A cysteine, in the position that reduces peroxides in this enzyme family, sat in a loop at our site on a Vibrio glutathione peroxidase. We approached it with a two-helix minibinder of 63 residues. Every structure and binding verdict here came from computation rather than measurement.

The target: MNVHDFKVRAVSGDLVSLSKYHGKTLLIVNIATKCGLTPQLEGLEKLHQAYKEKGFEVLGFPCNQFLEQSPEDDQGIMDFCQVNYGVSFTNFAKIEVNGPDADPLFKHLKMQRHDDKSNDASEGLLEKLTSIGQVFDDGELKWNFTKFLVDGEGKVVERYSPTYSAEELAEDIEKLL

The starting binder: NNEEEEEEREFEELKKLFAEYMKVKAVLEELEALGFSPKEVRGVRRKYEKLHSKVMARLSKFV

Modelled complex:
């Protein structure tokens, strides 16, 4: 089983098979509109623009599970991202990523990559979240803007902490192009 | 420096506000689970809504 075996909902409500992305490198990201990391949308759009002609796609999945930081409905989220950050990469309908009702795609992603790859900023973010009562269950996503890198065969190659900027991912993306 | 000290103060204030918010949220949730009507919980709900708004307005600066 790989990423291409899953279906996800578009903002339209249509069920979309991820098999359409076969042969493409994917960056799958849970996103938010009211997060301290929401400015990363600009960098993610830059990645999209830089690599879209080379078989790369960014797939955004809004999620409200992290302190309700994506409260808008699906169209409102799409409008926010376009208006404020110029986002043109694909955003899907809002999902859960953690817990028993997590979207099947995200259950698969977490099973393939259980832990975040960390960078220098990761500890500081987790300390702040812990100090306001957040608890991190084993293998669950820790915050908004976790990234999963997927190769053209649908294999999950890496999972990145929320603190990885879009720019920090470019080298790993290029290796898969 | 003065900016780092001010951010630390702001985060400490956010943590205090968040703690109060969580206490009021828990009280409201317990009352609703026990079957209290919207009228009976109106005061607690208004306090919850005010705290929620204050927390959400500040939260994204730090997380």
């Amino acid at each position: 089983m790989n990423v291409h075996d899953f279906k996800v909902r578009a903002v339209s409500g249509d069920l979309v098979s991820l098999s359409k992305y076969h042969g493409k490198t994917l960056l799958i990201v849970n996103i938010a509109t009211k997060c301290g990391l929401t400015p990363q949308l600009e960098g993610l759009e830059k990645l999209h623009q830089a690599y879209k002609e080379k078989g790369f796609e960014v797939l955004g999945f809004p999620c409200n599970q992290f302190l309700e930081q994506s409260p808008e409905d699906d169209q409102g989220i799409m409008d926010f991202c376009q208006v404020n950050y110029g986002v043109s990469f694909t955003n899907f309908a809002k999902i859960e990523v953690n817990g028993p009702d997590a979207d099947p795609l995200f259950k698969h992603l977490k099973m393939q990559r259980h832990d975040d790859k960390s960078n220098d900023a990761s500890e500081g973010l987790l300390e702040k979240l812990t100090s306001i009562g957040q608890v991190f269950d084993d293998g669950e996503l820790k915050w908004n803007f976790t990234k999963f890198l997927v190769d053209g065969e649908g294999k999950v190659v890496e999972r990145y902490s929320p603190t990885y900027s879009a720019e920090e991912l470019a080298e790993d993306i290029e290796k898969l192009l | 420096n003065n900016e780092e000290e001010e951010e630390e103060r702001e985060f400490e204030e956010l943590k205090k506000l968040f703690a109060e918010y969580m206490k009021v949220k828990a009280v409201l949730e317990e009352l609703e689970a026990l079957g209290f009507s919207p009228k009976e919980v109106r005061g607690v709900r208004r306090k919850y809504e005010k705290l929620h708004s204050k927390v959400m307005a500040r939260l994204s600066k730090f997380v």

The binder's first helix lay against the target's Leu67, Lys128, Ser131 and Ile132. Its second reached the target's Cys35, Leu67 and Glu68, and its terminal Val63 hydrogen-bonded through its backbone to the target's Gly36 and Trp143. All replacements were in the binder, each variant being built on and compared with the best design so far.

Our model estimated that phenylalanine 18 to valine boosted binding. The ring had touched the target's Leu67 and Ile132, whereas valine kept only Leu67. Nearby, the binder's Met22 reached Leu67 and its Tyr21 hydrogen-bonded to Glu68, so the smaller side chain may have let the first helix settle. We kept it.

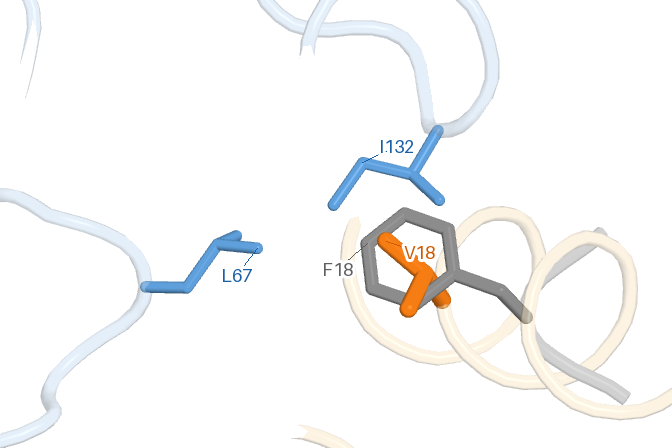
Phenylalanine 18 to valine beside Leu67 and Ile132, with the old side chain gray, the new one orange and target residues blue. Here and below, any dashes link polar atoms that lie close in one sampled model; only those that persist from model to model count as bonds in the text.

The variant combining tyrosine 21 to phenylalanine with serine 60 to proline gained predicted strength. Position 21 lost its hydrogen bond to the target's Glu68, which formed a salt bridge with the binder's Lys25. Proline added the target's Lys34 to serine's contact with Cys35. Both replacements were carried forward.

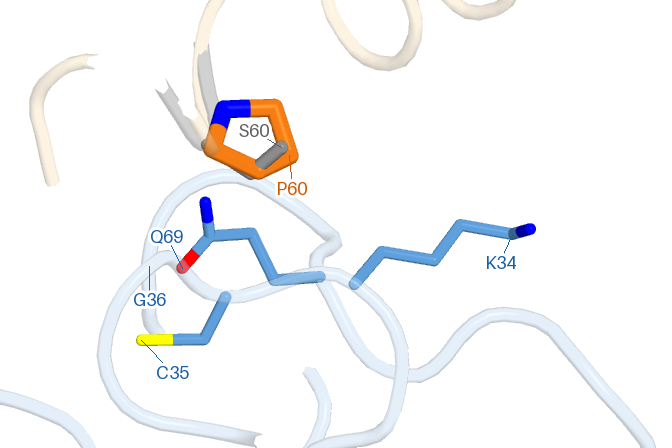
Serine 60 to proline beside the target's Lys34, Cys35 and Gly36.

The outcome of glutamate 29 to aspartate was no real change in computed binding. Shortening the side chain withdrew a negative charge from near the target's Glu68, but that repulsion had apparently cost little.

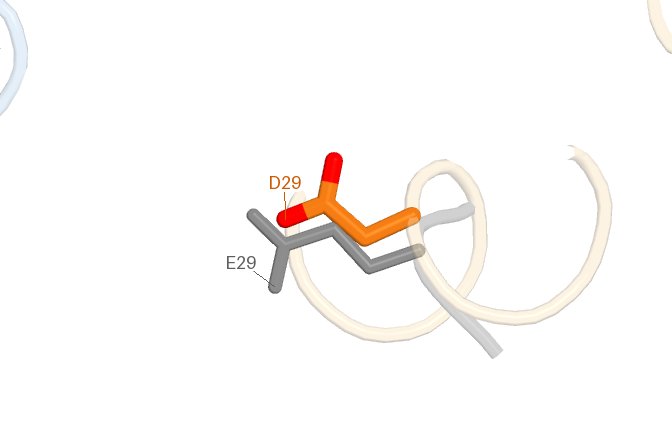
Glutamate 29 to aspartate, with no target residue close enough to draw.

Under phenylalanine 11 to isoleucine, lysine 25 to arginine and proline 60 to glutamine, predicted binding was far worse. Isoleucine traded the target's Lys128 and Ile132 for Ser131, while arginine preserved the salt bridge and glutamine still met Lys34 and Cys35. Losing either ring could have mattered.

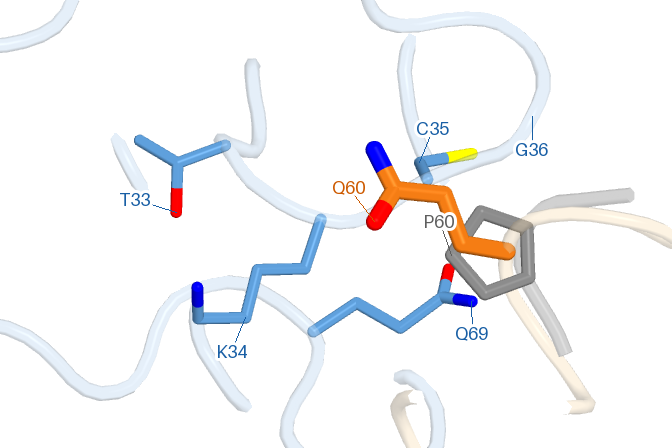
Proline 60 to glutamine beside the target's Lys34, Cys35 and Gln69.

We estimated that leucine 34 to methionine with methionine 56 to asparagine left binding about the same. The binder's position 34 stayed off the interface. Asparagine kept the target's Lys34 and exchanged packing against Glu68 and Gln69 for a hydrogen bond to the Glu68 backbone, apparently an even trade.

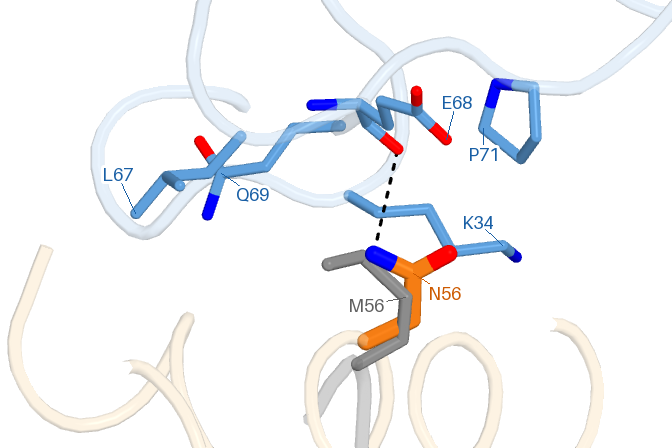
Methionine 56 to asparagine beside the target's Lys34, Glu68 and Gln69.

The variant with lysine 15 to arginine and phenylalanine 21 to leucine held its predicted strength. Arginine lay against the target's Ser131 and Ile132 as lysine had, and leucine gave up only a glancing contact with Glu68.

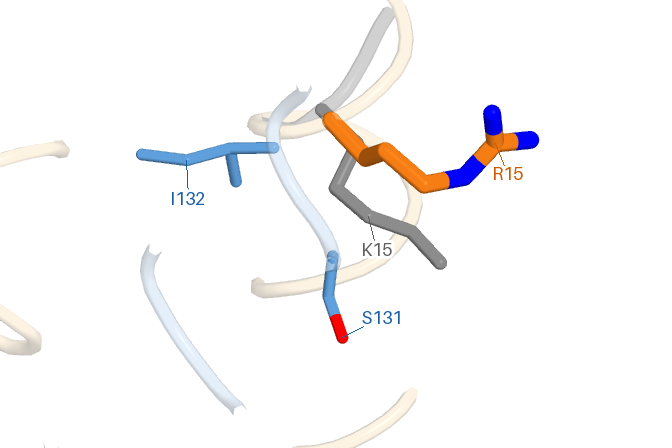
Lysine 15 to arginine beside the target's Ser131 and Ile132.

Glutamate 49 to arginine brought no real change in modelled binding. Neither side chain engaged the target steadily, which probably explains why reversing the charge meant so little.

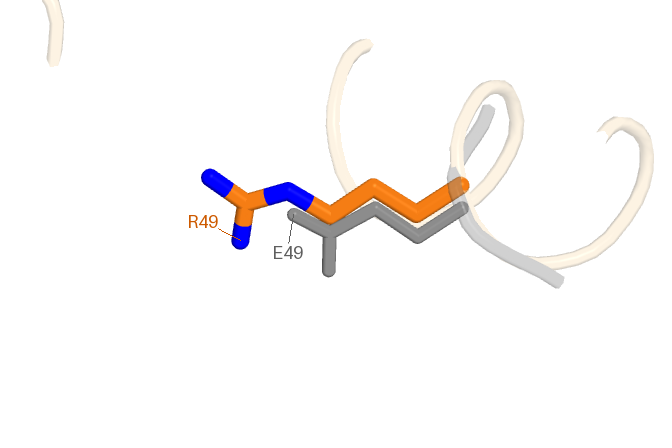
Glutamate 49 to arginine, with no target residue within drawing range.

Under valine 18 to glutamine, histidine 52 to phenylalanine and leucine 59 to alanine, predicted binding was much poorer. Positions 18 and 59 now only grazed the target's Leu67, and phenylalanine lost histidine's hydrogen bond to the Glu68 backbone. The binder's Met22 also left Leu67, so stripping that leucine's hydrophobic cover was a plausible cause.

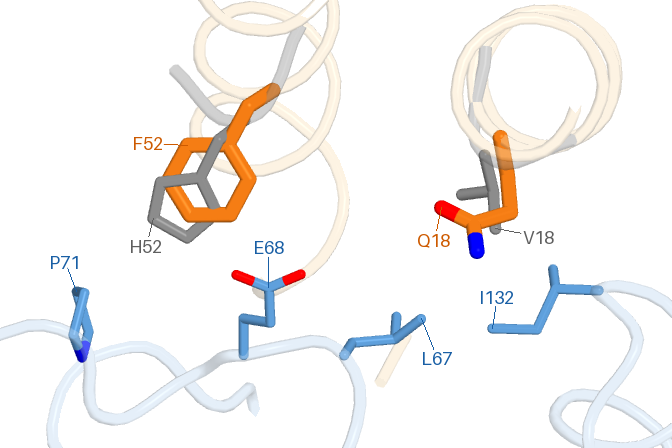
Histidine 52 to phenylalanine and valine 18 to glutamine, with the target's Leu67, Glu68, Pro71 and Ile132.

Our model estimated that lysine 25 to arginine, leucine 59 to aspartate and proline 60 to phenylalanine sharply diminished binding. It could not place the binder reliably, leaving no new contacts to read. A carboxylate where leucine had met the target's Leu67 would be costly, though the other replacements may have contributed.

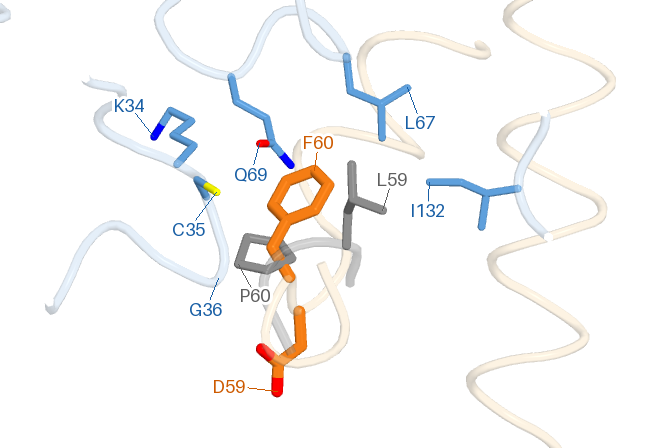
Proline 60 to phenylalanine and leucine 59 to aspartate, with the target's Lys34, Cys35, Leu67 and Gln69.

The variant carrying lysine 15 to leucine, methionine 22 to leucine and phenylalanine 62 to asparagine lost much of its predicted strength. Position 15 kept the target's Ile132 but lost Ser131, and position 62 remained marginal. Both Leu22 and Val18 of the binder were off Leu67, again suggesting that this residue needed covering.

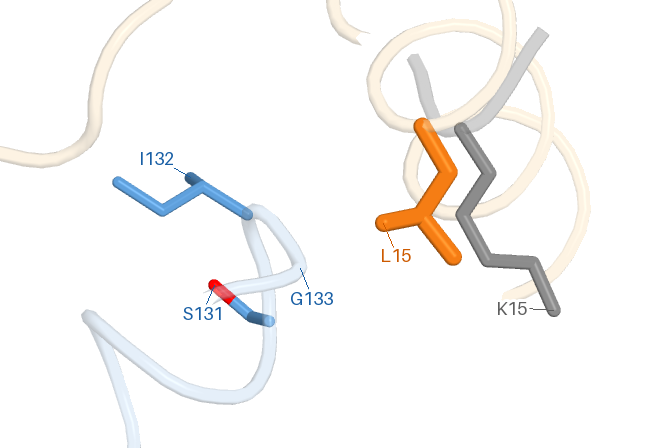
Lysine 15 to leucine beside the target's Ser131, Ile132 and Gly133, with the old binder laid onto the new pose.

The outcome of changing tyrosine 48, histidine 52 and leucine 59 all to phenylalanine was a large loss of computed binding. Positions 48 and 52 forfeited their hydrogen bonds to the target's Glu68. Phe59 still met Leu67 and Gln69, but the binder's Pro60 came away from Lys34 and Cys35, perhaps pushed by the neighboring ring.

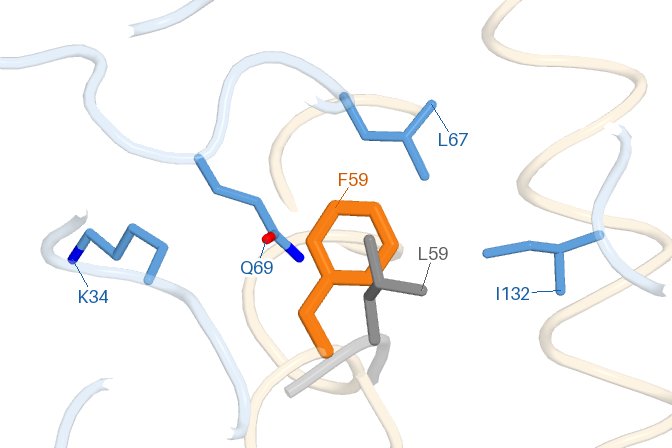
Leucine 59 to phenylalanine among the target's Lys34, Leu67, Gln69 and Ile132.

Under phenylalanine 21 to tyrosine, predicted binding was essentially unaffected, although the hydroxyl restored the hydrogen bond to the target's Glu68. This reversal pointed to Pro60 as the source of the earlier paired gain.

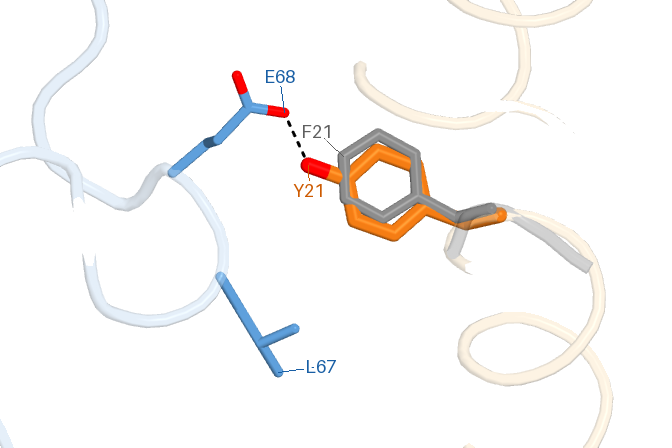
Phenylalanine 21 to tyrosine beside the target's Leu67 and Glu68.

We estimated that methionine 56 to phenylalanine greatly diminished binding. The ring kept the target's Lys34 and Glu68 but swapped Gln69 for Pro71, while the binder's His52 lost Pro71 and its bond to the Glu68 backbone. Since asparagine had been tolerated, rigid bulk was the likely problem.

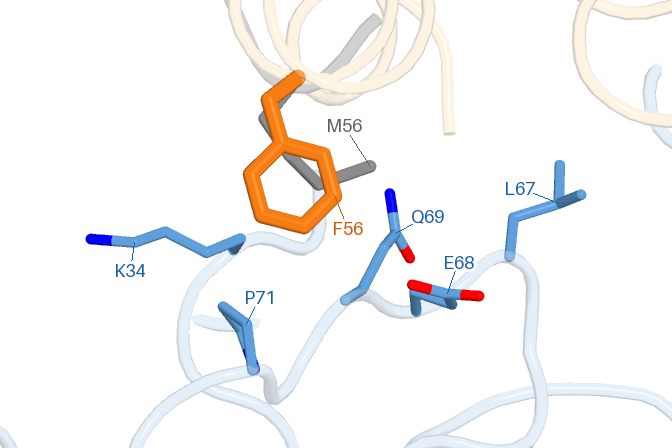
Methionine 56 to phenylalanine among the target's Lys34, Glu68, Gln69 and Pro71.

The variant pairing leucine 59 to asparagine with phenylalanine 62 to glutamine was far weaker in prediction, and its placement was uncertain. Phe62 had only brushed the target's Lys128, whereas Leu59 had rested against Leu67 and Gln69, making the leucine the likelier loss.

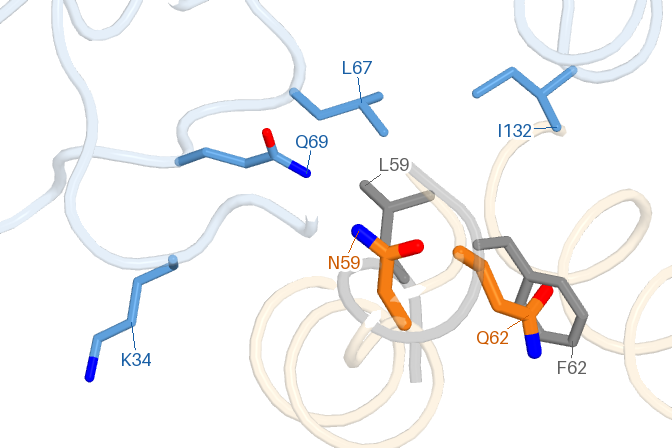
Leucine 59 to asparagine and phenylalanine 62 to glutamine, with the target's Lys34, Leu67, Gln69 and Ile132.

Phenylalanine 11 to tryptophan, tyrosine 48 to arginine and leucine 59 to glutamine produced a large loss of modelled binding. Tryptophan added the target's Ser131, arginine made a salt bridge with Glu68, and glutamine hydrogen-bonded to Gln69 and the Lys34 backbone. Yet positions 59 and 22 both left Leu67, and the polar gains apparently could not compensate.

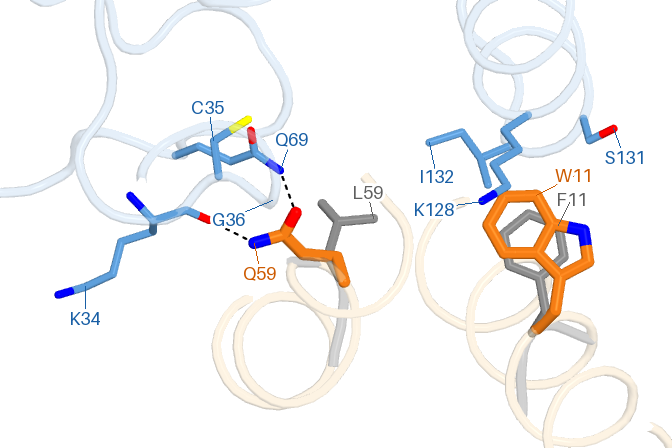
Leucine 59 to glutamine and phenylalanine 11 to tryptophan, with the target's Lys34, Gln69, Lys128 and Ile132.

Under glutamate 6 to arginine, methionine 22 to arginine and histidine 52 to leucine, predicted binding stayed level. Position 6 remained off the interface, and Leu52 kept only packing against the target's Glu68. Arg22 left Leu67 to hydrogen-bond with Gln134 and the Ile132 backbone, while the binder's Phe21 moved onto Leu67, perhaps filling in.

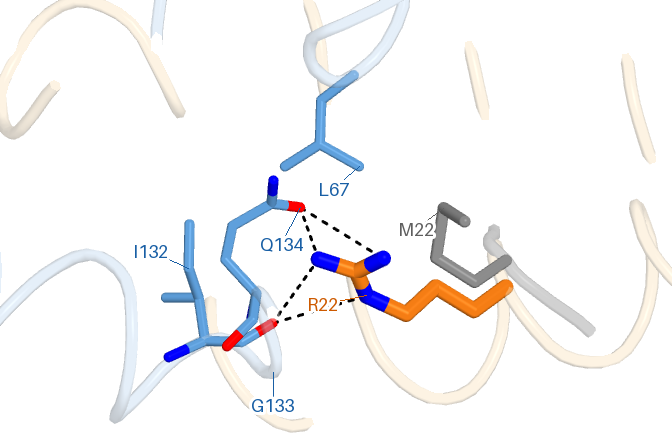
Methionine 22 to arginine beside the target's Leu67, Ile132, Gly133 and Gln134.

Our model estimated that tyrosine 48 to histidine, histidine 52 to leucine and methionine 56 to asparagine boosted binding. His48 preserved the hydrogen bond to the target's Glu68, Leu52 rested against that glutamate, and Asn56 kept only Lys34. The binder's Phe21 gained Leu67, and its Leu59 shifted from Gln69 to Ile132. Leu52 and Asn56 had each appeared in neutral variants, so better hydrophobic seating may have required the combination. We kept all three.

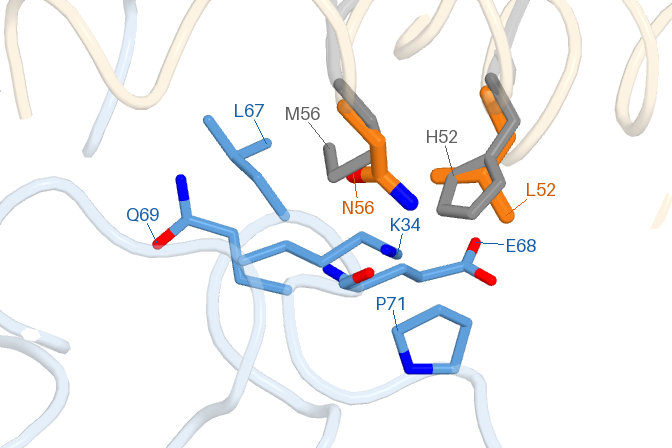
Methionine 56 to asparagine and histidine 52 to leucine, with the target's Lys34, Leu67, Glu68 and Pro71.

The proline 60 to asparagine variant lost predicted strength. Asparagine touched the target's Cys35 but not Lys34, just as serine had, and the binder's Leu59 slipped off Ile132. Proline's compact, rigid ring seemed to suit this loop better.

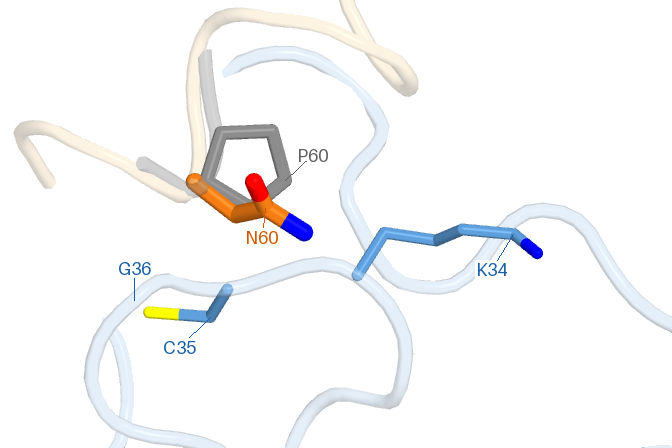
Proline 60 to asparagine beside the target's Lys34, Cys35 and Gly36.

The outcome of valine 18 to glutamine, phenylalanine 21 to tyrosine and leucine 59 to valine was a large loss of computed binding. Glutamine still reached the target's Leu67, but tyrosine left it, hydrogen-bonding to Glu68, and Val59 lost Ile132 and scarcely reached Leu67. The binder's Met22 contact and Lys25 salt bridge also disappeared. Thinner hydrophobic packing was again a likely cause.

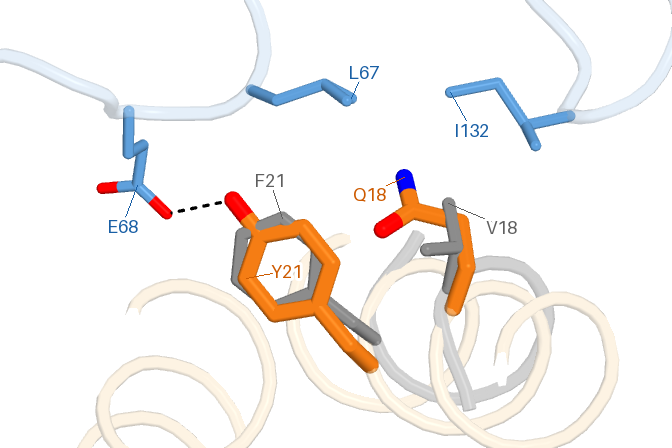
Phenylalanine 21 to tyrosine and valine 18 to glutamine, with the target's Leu67, Glu68 and Ile132.

The overall best design thus carried Val18, Phe21, His48, Leu52, Asn56 and Pro60. It was predicted to bind far better than the start, with a confidently modelled interface.

Its sequence: NNEEEEEEREFEELKKLVAEFMKVKAVLEELEALGFSPKEVRGVRRKHEKLLSKVNARLPKFV

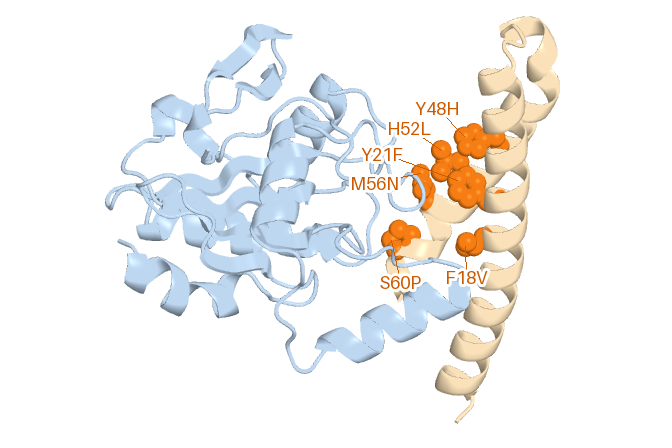
The final complex, with the target pale blue, the binder pale orange and side chains differing from the start as orange spheres.

The predictions favored hydrophobic cover for the target's Leu67, from the binder's Val18, Phe21, Met22 and Leu59, and for Ile132, from Phe11, Leu59 and the stalk of Lys15. Valine beat phenylalanine at 18. Every variant that replaced Leu59 fared far worse, although none changed it alone.

At the target's Lys34 and Cys35, the models preferred proline at binder position 60, with the unchanged Val63 bonding to Gly36 and Trp143. The target's Glu68 was served by a salt bridge from Lys25, a hydrogen bond from His48 and packing from Leu52, while a further bond from position 21 added nothing evident. The predictions argued against an aromatic ring at 56, a small polar residue at 60 and, less directly, polar bonds gained at the expense of covering Leu67.